Designing a minibinder against thymidylate synthase

The target is thymidylate synthase from Eumetazoa: MYLSSLFDNSTDYSGQGVDQLQRVIDTIKTNPDDRRIIMCAWNPRDLPLMALPPCHALCQFYVVNSELSCQLYQRSGDMGLGVPFNIASYALLTYMIAHITGLKPGDFIHTLGDAHVYLNHIEPLKIQLQREPRPFPKLKILRKVEKIDDFKAEDFQIEGYNPHPTIKMEMAV

The starting design is a 63-residue minibinder: MVHLNPDDPEEQKALKKLMQQIFQAQGLGMKRMKPIFVYPNKDLIIESDSETNETKLTVIEKQ

Co-folded model of the target and the binder:
């Protein structure tokens, strides 16, 4: 499962046996007004064989008016591959946590300090920019799920999904 | 690699359109998607509303 690969490495890297995701969920349930609902996130592309990297992204959740919002801070963002990947990953995560905690999905805030484009992505992105944007899809969760690890792919339905054909972005060397 | 030029109105416009397309393809339609691009001299704030399907760009100059 994509979610599991995105966050499962925190157990391996922490060396302290801390489950950040479960801690976030438990805090949202018991103290939604907590101002420290924060976890470290890694871009999977940044997980080298020597597995002690510093935190490359900071993810904060907060609850207002029964809405769960997420702010993802990244000092650096690859607009061709990394940013789209992070948006999909953390938006999905926010939907899943909101479902488990009985909240509605709120805002996704993505703060980027160093947005860049790799040279081999310039021509694909130019093609993408000629396209007209289409309406945003909505995610629907089709059954009640109580634990984050119990989600299955068939639990999700994307409504109003009408994307343009995929443009391949090769990983930068 | 190439950094975005926050002072170029054509790159601002392209960034707005790119983010709109990324949200359509990948954003899953959260209530509001709000990328904030932070530069020493300004912030570029793009806000997409999934209910209205509207996207706006706001430029905040810094001192």
């Amino acid at each position: 499962m994509y979610l599991s690969s995105l966050f499962d490495n925190s157990t391996d890297y922490s060396g302290q046996g801390v489950d950040q995701l479960q801690r976030v969920i438990d805090t949202i349930k018991t103290n939604p007004d907590d101002r420290r609902i924060i976890m470290c996130a890694w871009n999977p592309r940044d997980l080298p064989l020597m597995a002690l990297p510093p935190c490359h992204a900071l993810c904060q959740f907060y609850v207002v008016n029964s809405e769960l919002s997420c702010q993802l801070y990244q000092r650096s963002g690859d607009m061709g591959l990394g940013v789209p990947f992070n948006i999909a990953s953390y938006a999905l995560l926010t939907y899943m946590i909101a479902h488990i905690t009985g909240l509605k999905p709120g805002d996704f805030i993505h703060t980027l300090g160093d947005a860049h484009v790799y040279l081999n992505h310039i021509e694909p992105l130019k093609i993408q920019l000629q396209r007209e944007p289409r309406p945003f899809p909505k995610l629907k969760i089709l059954r009640k799920v109580e634990k984050i690890d119990d989600f299955k792919a068939e639990d999700f339905q994307i409504e109003g999904y009408n994307p343009h054909p995929t443009i391949k972005m090769e990983m930068a060397v | 690699m190439v950094h975005l030029n926050p002072d170029d109105p054509e790159e601002q416009k392209a960034l707005k359109k790119l983010m709109q397309q990324i949200f359509q393809a990948q954003g899953l339609g959260m209530k509001r998607m709000k990328p904030i691009f932070v530069y020493p001299n300004k912030d570029l704030i793009i806000e997409s509303d999934s209910e209205t399907n509207e996207t706006k760009l706001t430029v905040i100059e810094k001192q």

All structures here are computed, and the effect of each substitution is inferred from a predicted interface score, not measured.

The first mutant of the binder is A14R/L28A. Ala14, in the first helix, rests against target Leu129. Leu28, in the following loop, packs on target Ala91, Leu92 and Leu139, and its backbone hydrogen-bonds to target Tyr95. Predicted affinity is higher, and this mutant becomes the running best. Arg14 keeps the same partner, while Ala28 trades the leucine's contacts for a backbone hydrogen bond with target Pro137. Binder Met30 and Arg32 also reach target Gly106. A smaller side chain may let the loop settle differently, though neither substitution is tested alone.

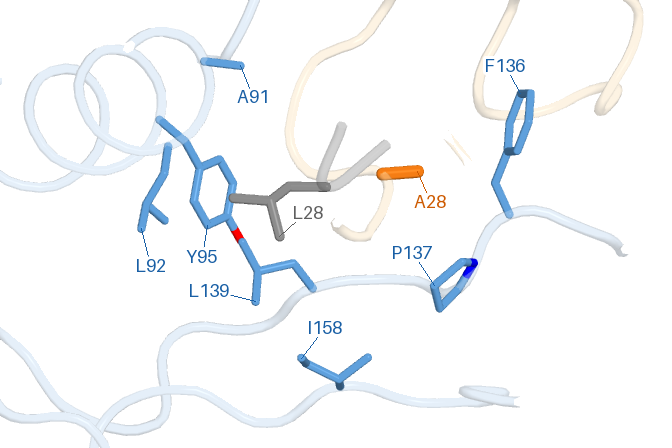
L28A beside target Ala91, Leu92, Tyr95, Pro137 and Leu139, with the old side chain gray, the new one orange and target residues blue. Throughout, dashed lines are the polar contacts of just the one model drawn; the discussion ignores those that don't recur across predictions.

Next is I22R/G29M/R32H. Helical Ile22 packs on target Pro84 and Ile87, and the loop's Gly29 only grazes the target. Arg32, in the first strand, forms a salt bridge with target Asp107 and backbone hydrogen bonds on either side of it. The mutant is far inferior by the score, and the model cannot place it with confidence. With no reliable contacts to read, we can only list suspects: a charge on a nonpolar patch, the loss of a flexible glycine, and a histidine unlikely to maintain the salt bridge.

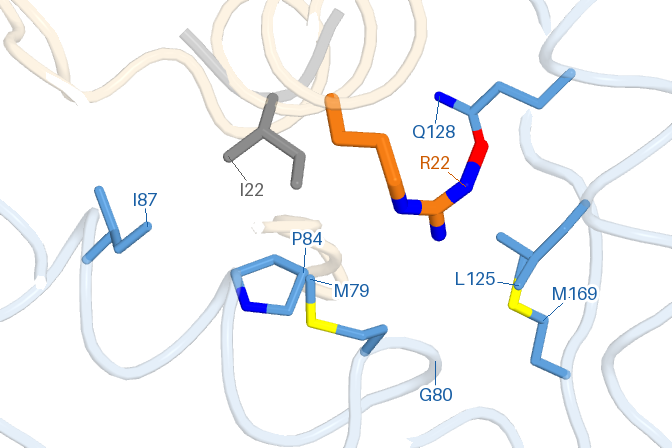
I22R with target Met79, Pro84, Ile87 and Leu125.

P35T alters the first strand, where Pro35 makes only glancing contact with target His110. This substitution raises predicted affinity and joins the running best. Thr35 both packs on that histidine and hydrogen-bonds to it, although a few contacts elsewhere drop out. Threonine offers a hydroxyl and favors strand geometry, whereas proline fits strands poorly, so both effects may contribute.

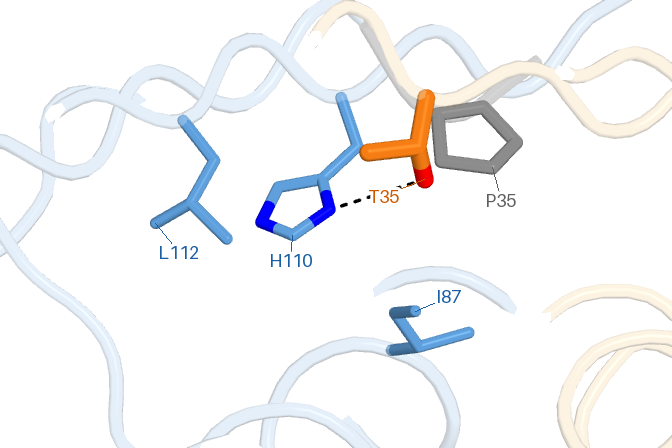
P35T with target Ile87, His110 and Leu112.

A28P returns to the loop, where Ala28 now just brushes target Pro137 and Leu139. Predicted affinity is about the same, and alanine stays. Pro28 packs on target Pro137, but that closer contact apparently adds little.

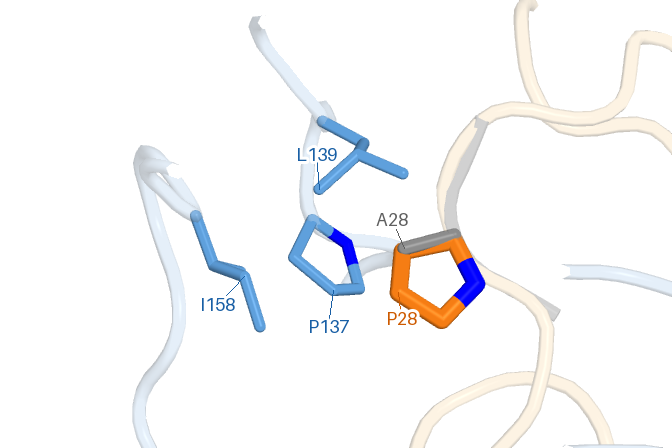
A28P with target Pro137, Leu139 and Ile158.

In M1L, the residue replaced is the binder's N-terminal methionine, which lies against target His116 and Tyr118. The score hardly moves, so the running best stands. Leucine keeps both contacts, suggesting that either nonpolar side chain can cover these rings.

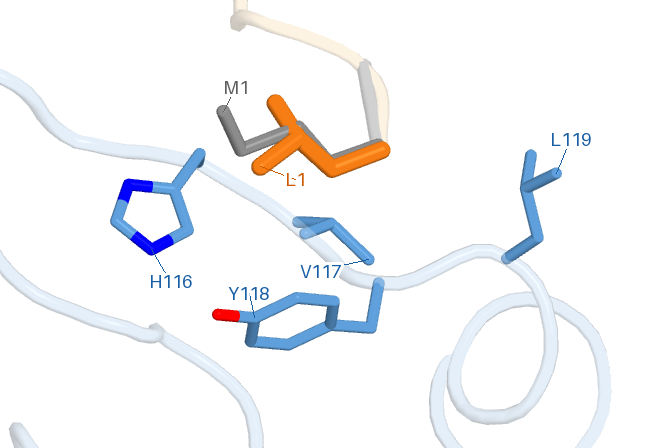
M1L with target His116, Val117 and Tyr118.

Now consider L4P/Q21L/S50T. Leu4, near the N terminus, skims target Met79, Ala115 and Val117. Helical Gln21 hydrogen-bonds to target Gln128 and the backbone of target Arg131, and Ser50, in a loop, packs on target Phe136. The mutant is superior by the score, and all three substitutions are carried forward. Pro4 remains peripheral and Thr50 keeps the phenylalanine contact. Leu21 gives up the hydrogen bonds and packs on target Gln128 and Pro133. Binder Gln24 gains packing nearby, and binder Glu51 forms a salt bridge with target Lys138. The benefit may come from these shifts together, and no single substitution can claim it.

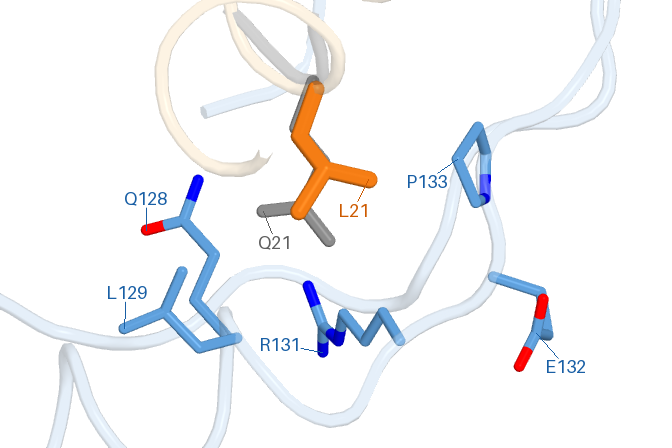
Q21L with target Gln128, Arg131 and Pro133.

L18W/I22E/Q24F changes three helix positions. Leu18 touches target Gln128, and Ile22 covers target Pro84 and Ile87. Gln24 lies along target Pro133, Arg134 and Phe136, hydrogen-bonding to the arginine's backbone. Predicted affinity is lower, and the mutant is dropped. Trp18 spreads over target Met79, Pro84, Leu125 and Leu129, and Phe24 also finds more partners. Glu22, however, loses target Ile87, and the hydrogen bonds from binder positions 24 and 35 disappear. A carboxylate on a nonpolar patch may cost more than the aromatic rings return.

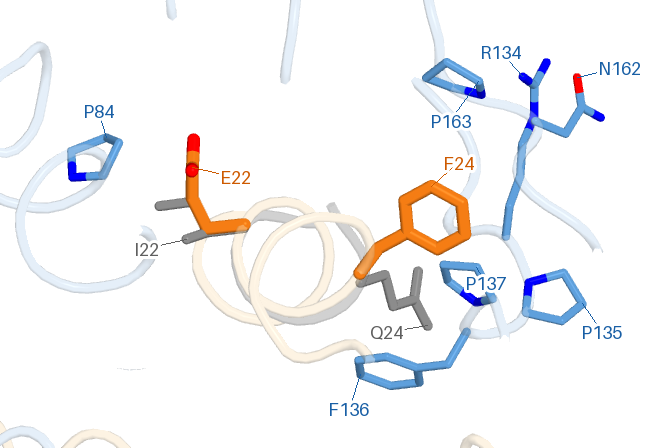
Q24F and I22E with target Pro84, Arg134, Phe136 and Pro163.

Y39F removes a hydroxyl from Tyr39, a first-strand residue that scarcely reaches target Ala115. The two versions are level by the score, and tyrosine is retained. Phe39 has no consistent target contact, as fits a position at the edge of the interface.

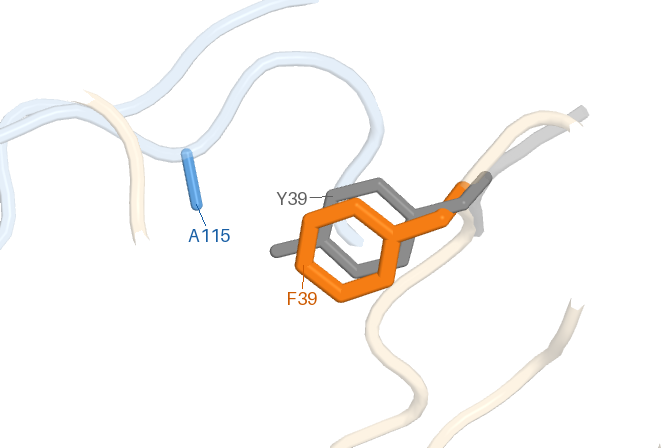
Y39F with target Ala115.

In H3M/L15A/L21F, the outgoing His3 hydrogen-bonds to target Asp114 and packs on target His116. In the helix, Leu15 lightly touches target Met79, and Leu21 sits on target Gln128 and Pro133. Predicted affinity is much lower, so none of these substitutions is kept. Met3 cannot replace the side-chain hydrogen bond, though its backbone bonds to target Ala115. Ala15 loses contact, while Phe21 extends over target Arg131 and Glu132. Binder Val2 lets go of target Val117, and binder Thr35 loses its hydrogen bond. A dislodged N terminus is one plausible cause, but crowding at position 21 could also contribute.

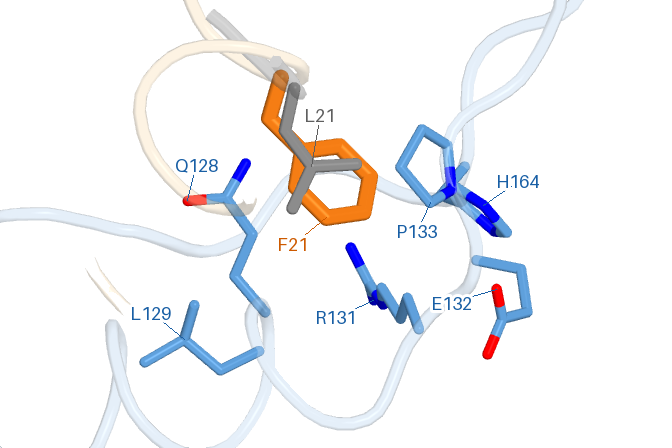
L21F with target Gln128, Arg131, Glu132 and Pro133.

Q26D puts an acid in place of helical Gln26, which packs on target Ala88. There is no clear change in predicted affinity, and glutamine stays. Asp26 keeps that contact and adds target Met1. Its charge may be tolerated because it can still reach solvent.

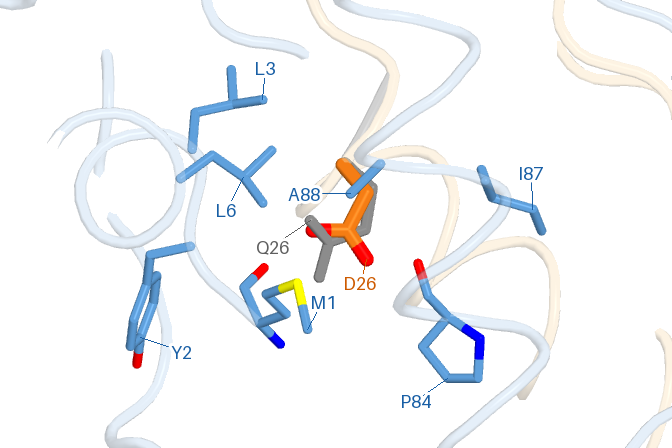
Q26D with target Met1, Pro84 and Ala88.

Q26N shortens the same glutamine beside target Ala88 while keeping its amide. This mutant also ties with the running best and is set aside. Asn26 preserves the contact, so side-chain length seems to matter little here.

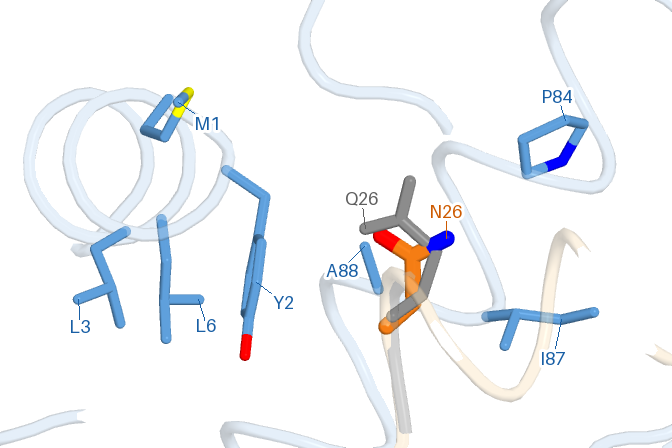
Q26N with target Pro84, Ile87 and Ala88.

F23I/Q26A/M33L replaces helical Phe23, which spans target Ile87 and Phe136, along with Gln26 at target Ala88 and the first strand's Met33 at target Phe108. Predicted affinity is essentially unchanged, and the running best remains. Ile23 keeps only the phenylalanine contact, while Ala26 and Leu33 retain their partners. Nonpolar replacements appear adequate, although opposing effects could cancel.

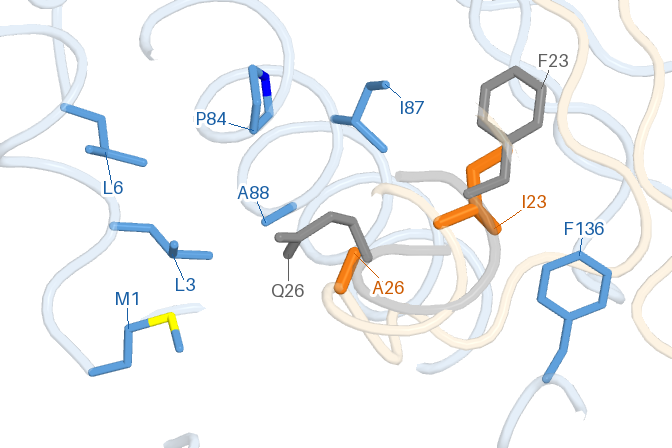
Q26A and F23I with target Ile87, Ala88 and Phe136.

Q24S trims Gln24, with its packing on target Pro133, Arg134 and Phe136 and its hydrogen bond to the arginine's backbone. By the score it makes little difference, and it is not adopted. Ser24 touches only target Phe136, so the glutamine's other contacts seem dispensable.

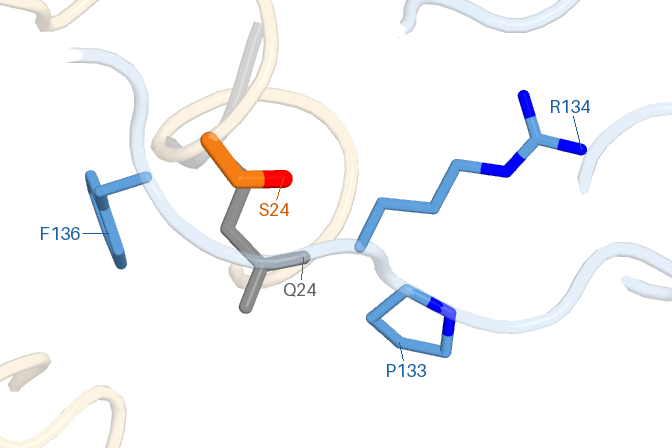
Q24S with target Pro133, Arg134 and Phe136.

D8S/L21Q/Q26N changes Asp8, a loop residue with no lasting target contact, Leu21 on target Gln128 and Pro133, and Gln26 on target Ala88. The mutant matches the running best in predicted affinity and does not replace it. Ser8 stays clear of the target, and Asn26 adds target Tyr2. Gln21 recovers its hydrogen bonds to target Gln128 and Arg131. Position 21 therefore seems to accept either hydrogen bonding or nonpolar packing, which cautions against crediting leucine for the earlier gain.

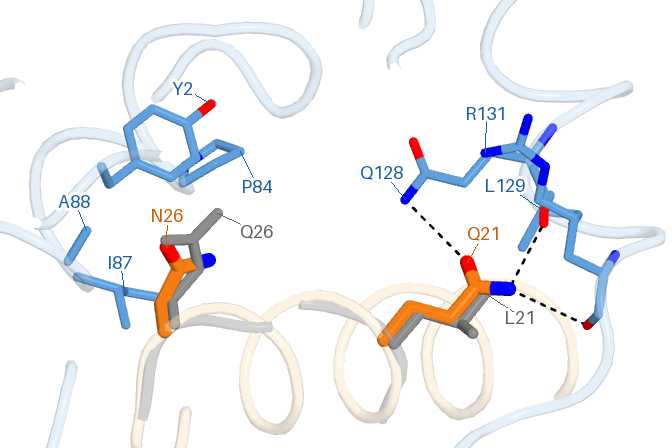
Q26N and L21Q with target Tyr2, Ala88, Gln128 and Arg131.

N53D alters the third strand, where Asn53 packs on target Pro135 and hydrogen-bonds to the backbone of target Phe136. The result is neither superior nor inferior by the score, and asparagine stays. Asp53 keeps both interactions, probably because it has a similar shape and can also accept a hydrogen bond. The salt bridge from binder Glu51 to target Lys138 disappears without evident cost.

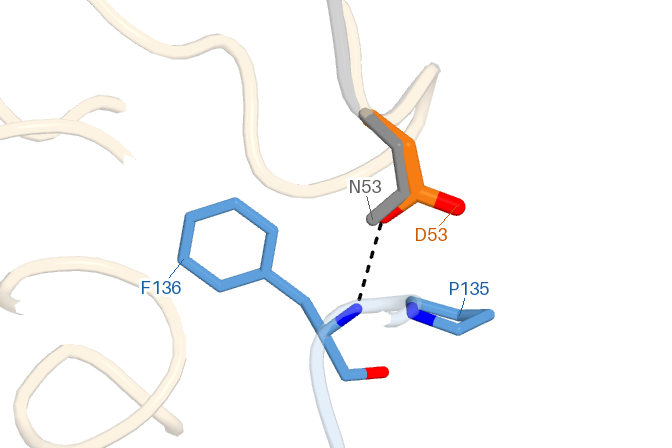
N53D with target Pro135 and Phe136.

L18N/M33D/V38K replaces three nonpolar residues. Helical Leu18 touches target Gln128. In the first strand, Met33 packs on target Phe108 and Val38 pairs its backbone with target Leu112. Predicted affinity falls sharply, and the mutant is discarded. Asn18 hydrogen-bonds to target Gln128, and Lys38 keeps the backbone pairing while adding some packing. Asp33, however, nearly loses target Phe108, and binder Ile22 slips off target Ile87. Since leucine was tolerated at position 33, a charge against that ring is a reasonable suspect, but the other substitutions may share the blame.

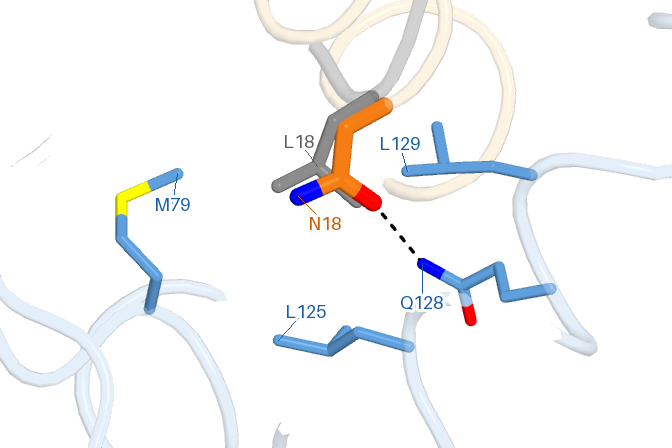
L18N with target Met79, Leu125, Gln128 and Leu129.

The best design overall carries L4P/A14R/Q21L/L28A/P35T/S50T. Its interface is modelled with confidence, and its predicted affinity is much higher than that of the starting design.

Its sequence is: MVHPNPDDPEEQKRLKKLMQLIFQAQGAGMKRMKTIFVYPNKDLIIESDTETNETKLTVIEKQ

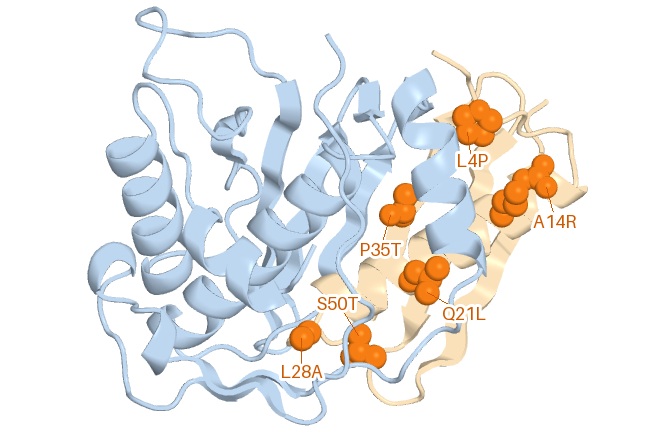
The final complex, with the target pale blue, the binder pale orange and side chains that differ from the start shown as orange spheres.

For this target, the predictions favor a binder whose residues 31 to 38 pair their backbone with the stretch from target Gly106 to Leu112. Threonine at binder position 35, facing target His110, is the only gain traced to a single substitution. The favored strand also has a nonpolar residue at 33 for target Phe108, Phe37 against target Met79 and Leu112, and positive side chains at 31 and 32 for target Glu67 and Asp107.

In the binder's helix, the favored designs keep nonpolar residues at 22 and 23 for target Pro84, Ile87 and Phe136, with leucine or glutamine at 21. They have a compact residue at loop position 28, and an N terminus held by Val2 and His3 against target Val117 and Asp114. Binder position 26 is permissive, position 24 accepts serine, and positions 1, 39 and 53 accept conservative changes.

The predictions argue against charge at binder positions 22 and 33, loss of His3 or Arg32, and large aromatics added to the helix simply to make more contact. Each of these warnings comes from mutants with several substitutions, so each remains an inference.